A binder for the CpXC domain-containing protein from Chloroflexineae has to cover a chemically mixed surface of strands, loops and a helix. Nonpolar side chains lie beside charged ones and exposed backbone, so burying the first risks stripping water from the others without giving them new partners.

Target sequence: MAISYQEQAELTCPSCGADFTAAIWLILDAQEQPAAVDDLRRGALNIVICPHCDSSGPAGAPLLFHDAQARRVIFAGAPGAAEHEVRDQARDLHAILVGAIPEDQRRPYLADVDIAQDVEGVAHMLRRMDRRRGAP

Starting binder, 73 residues: NSFINNAGGEGTRYSPETELFFAIMYALQVLIALVKKYASPKDRKEYIKALERMQRFARRMHEEYQKERAKQQ

All structures were computed, and every verdict reflects a predicted interface score rather than a measured affinity. The starting minibinder laid a short strand and two helices against the target. In each round a script mutated the best binder so far, called the template, and the variant was compared with it.

Round 1 tested F22→Y in the binder's first helix, where phenylalanine packed against target D92 and I96. Predicted affinity fell sharply. The tyrosine gave up that packing and hydrogen-bonded to target E7, while binder T18 lost its hold on E7. The added hydroxyl probably drew the ring away from its seat.

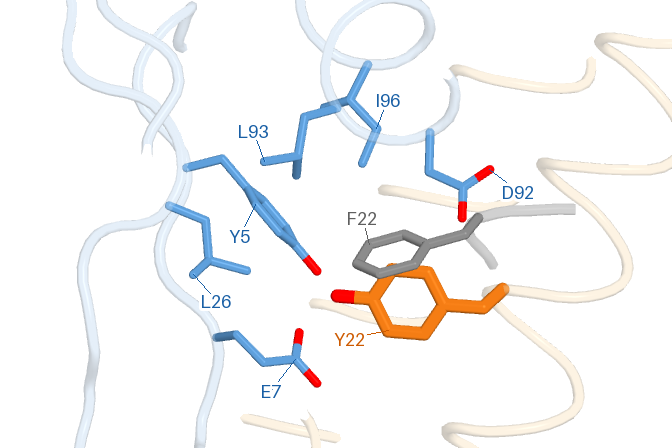
F22→Y near target Y5, E7, D92 and I96, with the old side chain gray, the new one orange and target residues blue. Only one of the repeated predictions is pictured each time, with dashes for its possible hydrogen bonds; a bond that most other predictions lack is treated as absent in the text.

Round 2 tried F22→L at the same contact with target D92 and I96. This variant was predicted to bind much worse. Leucine touched D92 but missed I96, which suggests that a shorter, branched side chain could not cover what the flat ring had covered.

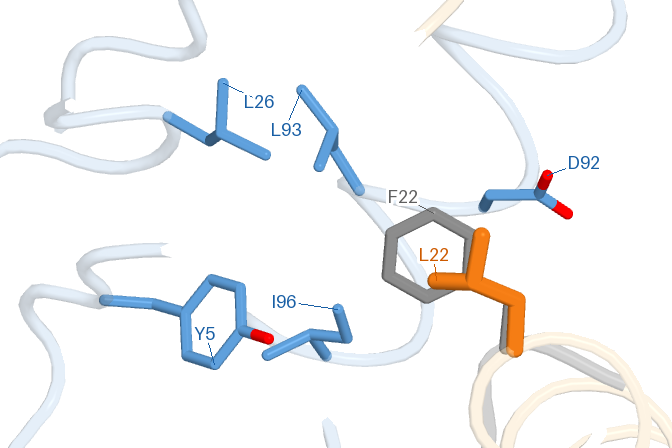
F22→L with target Y5, L26, D92 and I96.

Round 3 combined F22→Q + E52→A + R59→E. Besides the ring at 22, this replaced second-helix residues: E52, salt-bridged to target R106, and R59, which hydrogen-bonded to the backbone of target A2 and S4. The set was predicted to be strongly deleterious. No reliable pose emerged, so the damage could not be traced to any one mutation.

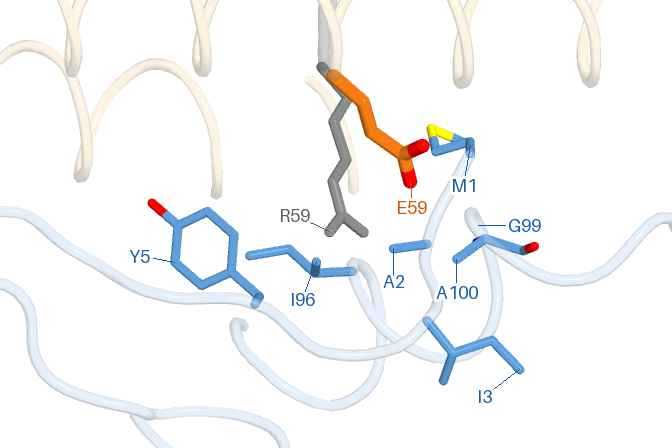
R59→E, laid onto the earlier pose, with target M1, A2, I3 and Y5.

Round 4 made G9→S in a binder loop, at a position without lasting target contact. The mutation was predicted to be neutral. Serine found no partner either, and the loop apparently tolerated a small side chain.

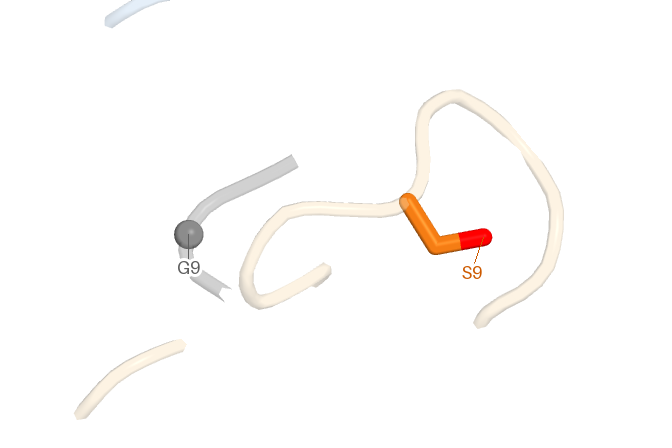
G9→S, with the old binder laid onto the new pose and no target residue close enough to draw.

Round 5 introduced F3→M + Q29→P + R56→Y. F3, on the binder's strand, occupied a pocket lined by target L11, C13, P14, F20, V48 and C50; Q29 touched target V98, and R56 target M1. Predicted affinity dropped steeply, and the complex could not be modelled with confidence. Proline, lacking a backbone NH, may have disrupted the first helix, although its effect was not isolated.

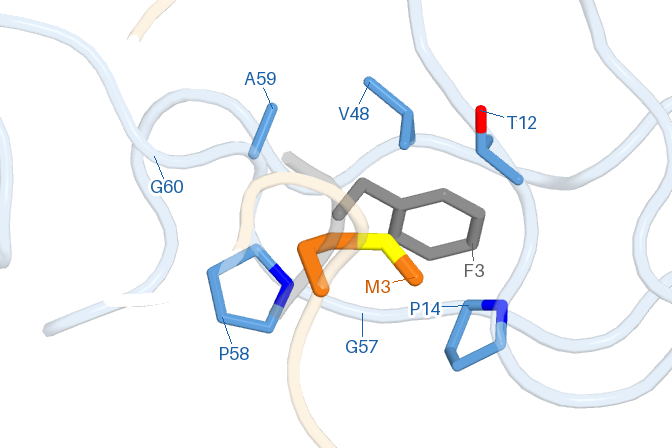
F3→M with target P14, V48, P58 and G60.

In round 6, M25→R replaced a first-helix methionine resting on target I96. The binder was predicted to bind far worse. Arginine still reached I96, but binder F21 lost it, and binder I48 and E52 lost interactions with target E103. A bulky charge on this nonpolar patch plausibly unsettled both helices.

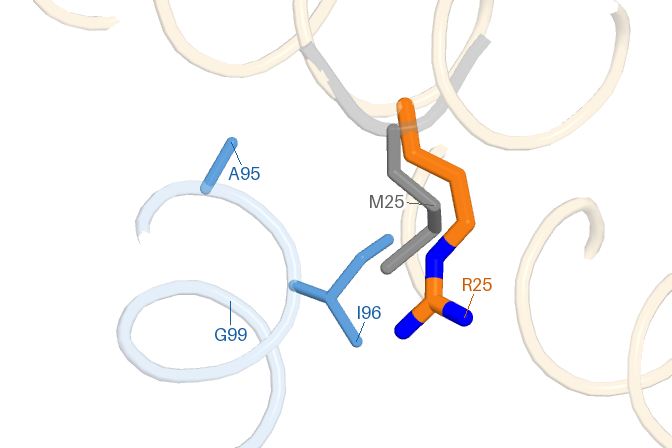
M25→R with target A95, I96 and G99.

Round 7 made T12→M in the binder's loop, where threonine touched target P62. Predicted affinity increased, and the variant became the template. Methionine packed against target A9, I24, L26 and A61, so its longer, flexible side chain seems to have reached nonpolar surface that threonine could not.

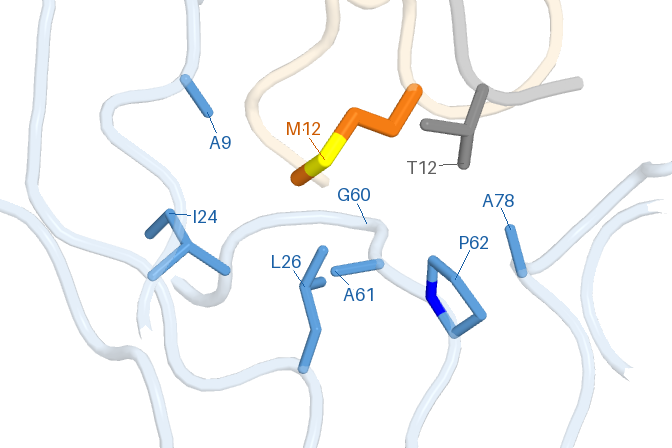
T12→M with target A9, I24, L26, A61 and P62.

Round 8 brought S2→F + A7→K + F22→H. S2 only grazed target P14, P58 and G60, A7 had no regular partner, and F22 lay on target D92 and I96. The combination was predicted to be beneficial and was carried forward. F2 packed on target P58, G60 and P79, and K7 formed a salt bridge with target D19, though binder M12 lost much of its new packing. H22 retained D92 and I96 and hydrogen-bonded to target Y5. Unlike tyrosine or leucine, histidine may offer a ring that fits along with a well-placed polar atom, but the gain belonged to the set.

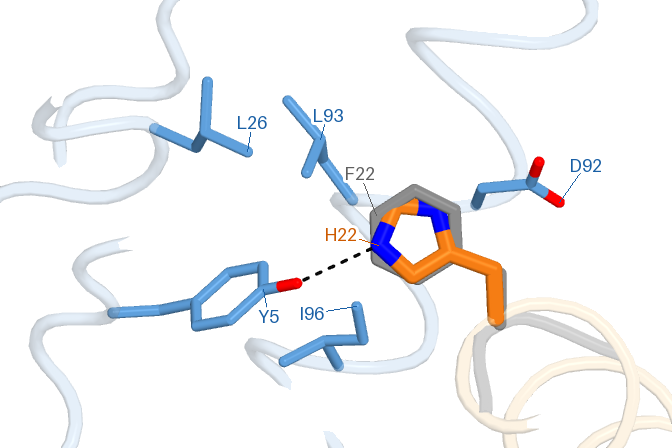
F22→H with target Y5, D92 and I96.

Round 9 tested F3→D + K7→R + F21→L, changing the pocket residue, the partner of target D19 and a ring lying on target Y5 and I96. The variant was predicted to bind worse. The strand slipped by one residue: D3 paired with the backbone of target T12, and F2 moved onto target C13, P14 and F20. R7 lost the salt bridge and L21 lost I96, either of which could have contributed.

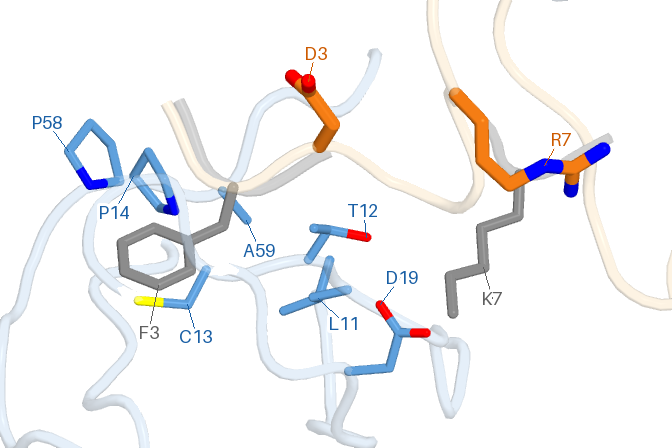
F3→D and K7→R with target T12, C13, P14 and D19.

Round 10 applied F3→M + T18→N + E63→N. F3 filled the pocket, T18 hydrogen-bonded to target E7, and E63 had no steady contact. Predicted affinity decreased. The pose shifted, again with F2 entering the pocket and residue 3 pairing with target T12. N18 bonded to the backbone of target Q8 instead of to E7, one possible source of the loss.

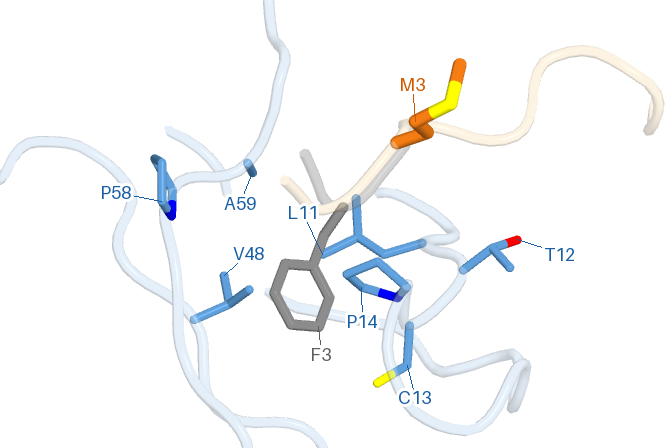
F3→M with target L11, T12, C13 and P14.

Round 11 made Q55→E, where the second-helix glutamine touched target G99 and hydrogen-bonded to target R106. Predicted affinity was essentially unchanged, so the template stood. Glutamate turned the hydrogen bond into a salt bridge, whose extra attraction was perhaps offset by the cost of desolvating a charge.

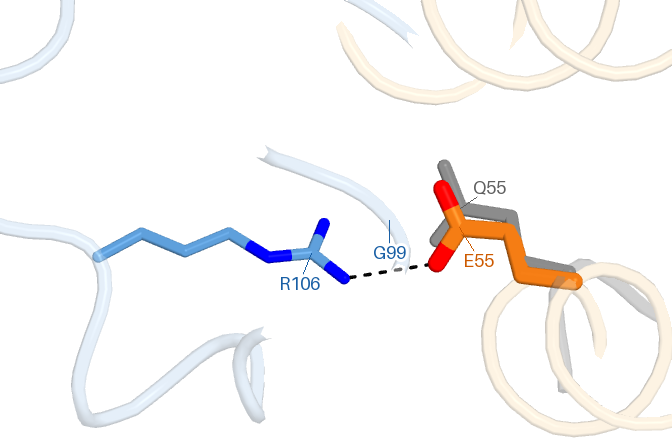
Q55→E with target G99 and R106.

Round 12 joined E10→A + Y26→E + K36→Y. Binder E10 brushed target E85, Y26 packed on target R91, and K36 was salt-bridged to target E103. These mutations were predicted to be severely deleterious together. A10 touched target A81, and Y36 kept a hydrogen bond to E103 without the charge pairing. E26 formed a salt bridge with R91 but sat close to target D92, so repulsion may have added to the loss of a ring.

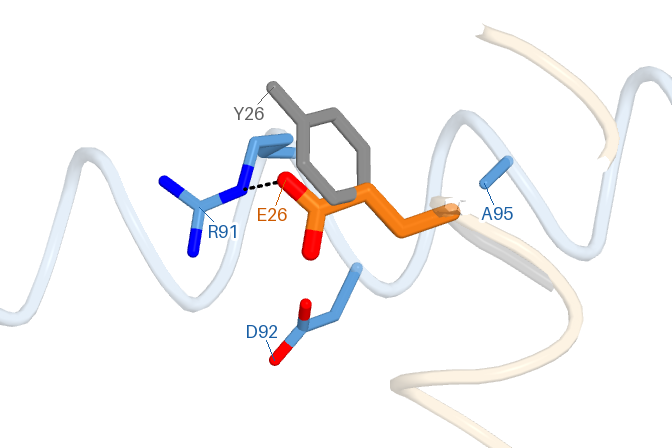
Y26→E with target R91, D92 and A95.

Round 13 tried F3→M + E52→M + R56→M, replacing the pocket ring, a contact with target E103 and R106, and a contact with target M1. The variant was predicted to bind about as well as the template and was not kept. M3 only skimmed the pocket's rim, M52 packed on target P102, E103 and R106, and M56 stayed on M1. Removing an acid from beside E103 may have helped, but the contacts do not explain why leaving the pocket cost so little.

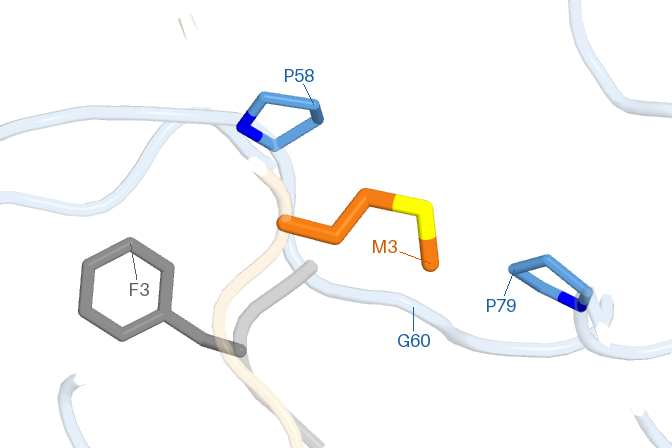
F3→M, with the old binder laid onto the new pose, beside target P58, G60 and P79.

In round 14, Q66→N shortened a second-helix amide that hydrogen-bonded to target E7 and packed on target E7 and Q8. The change was predicted to be neutral and was set aside. Asparagine preserved those contacts and bonded to the backbone of target Q6 and Q8, suggesting that either amide length served.

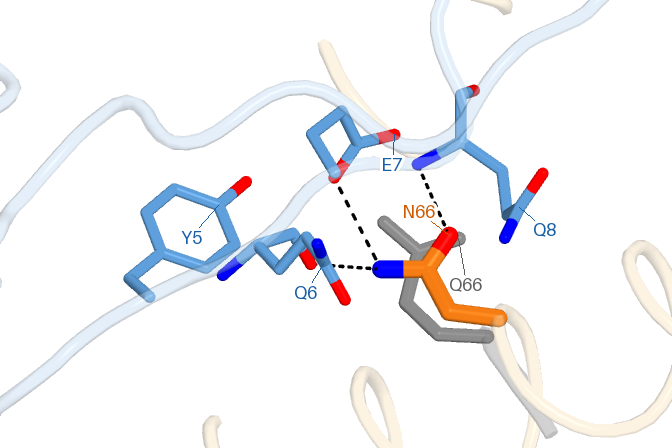
Q66→N with target Q6, E7 and Q8.

Round 15 combined F3→K + Y14→F + Q29→E. F3 held the pocket, Y14 lay on target L26, and Q29 touched target A95. The variant was predicted to bind better and became the template. F2 took over the pocket while K3 paired with the backbone of target T12. F14 packed on target E7 and L26, and E29 added packing on target V98, a hydrogen bond to the backbone of target G99 and a salt bridge with target R106. Since a similar strand shift had accompanied losses in rounds 9 and 10, the shift alone probably did not explain the gain.

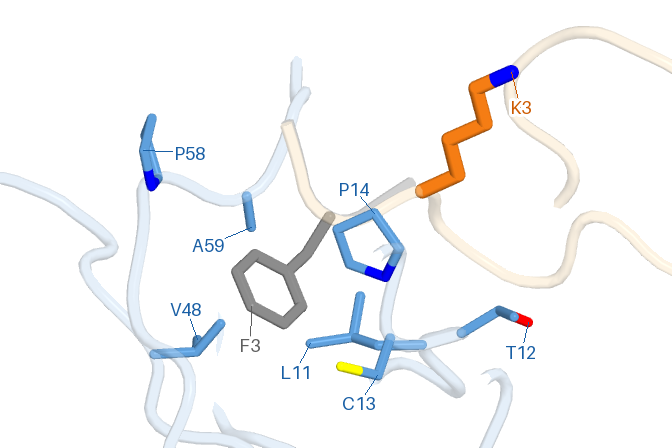
F3→K with target T12, C13, P14 and V48.

Round 16 made K3→E + T18→S + E29→R, at residues engaging target T12, E7 and R106, respectively. A large decrease in affinity was predicted. E3 lost the backbone pairing, and S18 kept its hydrogen bond to E7 but not its packing. R29 turned toward target H94 and A95, as might be expected of a positive charge avoiding R106, and binder H22 lost target I96. Any of these could have mattered.

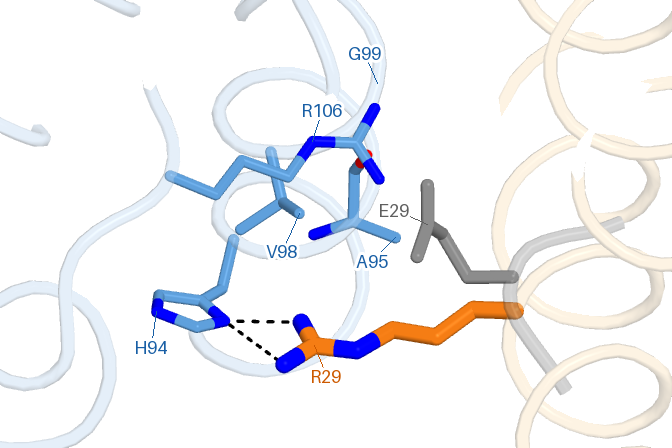
E29→R with target H94, A95, G99 and R106.

Round 17 tested N1→Q + F2→L + T18→E. N1 touched target G60, F2 filled the pocket, and T18 hydrogen-bonded to target E7. The binder was predicted to bind much worse. Q1 lost contact, L2 touched only target S55, and the strand's backbone pairing with target E10 and T12 came apart. E18 also placed a negative charge beside E7, so both a lost anchor and repulsion were plausible causes.

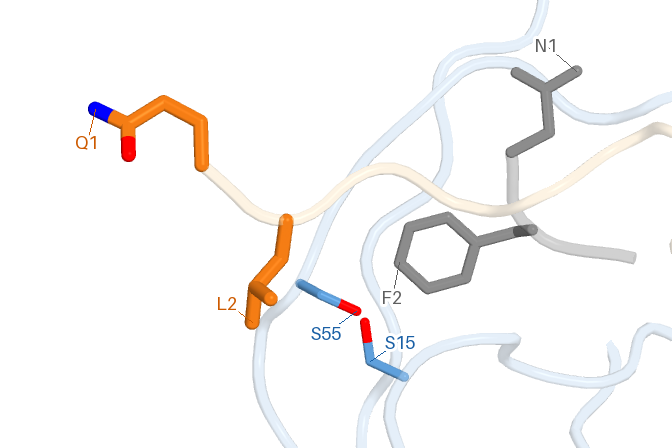
F2→L and N1→Q, with the old binder laid onto the new pose, near target S15 and S55.

Round 18 introduced K3→R + E52→Q + R56→E. K3 and E52 bonded to the backbone of target T12 and E103, respectively, and R56 packed on target M1. Predicted affinity held level, and the template stayed. All these interactions survived, with Q52 also reaching target I101 and P102. Backbone bonds and packing by a side chain's stem probably depend little on its terminal charge.

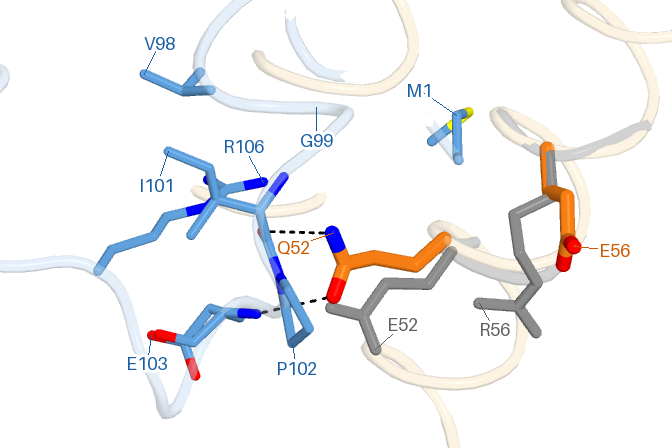
E52→Q and R56→E with target M1, I101, P102 and E103.

The best design was therefore that of round 15, carrying S2→F + F3→K + A7→K + T12→M + Y14→F + F22→H + Q29→E. It had a confidently modelled interface and was predicted to bind far better than the starting binder.

Final sequence: NFKINNKGGEGMRFSPETELFHAIMYALEVLIALVKKYASPKDRKEYIKALERMQRFARRMHEEYQKERAKQQ

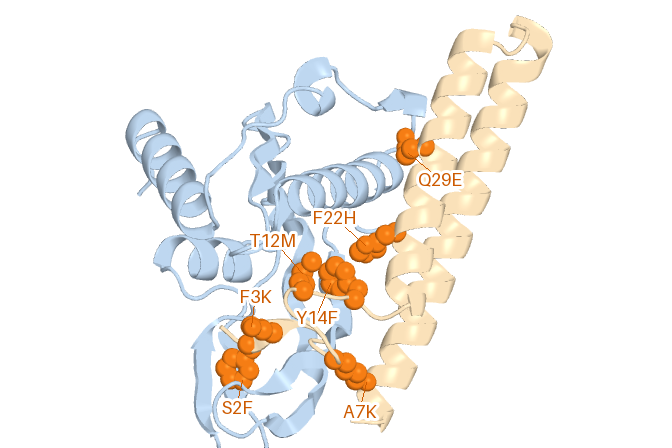
The final complex, with the target pale blue, the binder pale orange and side chains differing from the start as orange spheres.

For this target, the predictions favor a binder strand paired with the backbone of target E10 and T12, with a phenylalanine, here at position 2, in the pocket around target C13, P14, F20 and V48. They favor a long nonpolar side chain at binder position 12, the one gain traced to a single mutation. Around target I96 they favor binder F21, M25 and a compact ring at 22, either phenylalanine or histidine.

The preferred polar arrangement, inferred mostly from combined mutations, has threonine at binder position 18 for target E7, glutamate at 29 for target R106, and lysines at 7 and 36 facing target acids. Binder positions 9, 55 and 66 tolerated conservative changes. The predictions argue against tyrosine or leucine at 22 and arginine at 25 and, less certainly, against proline or arginine at 29 and acids placed beside target E7 or D92.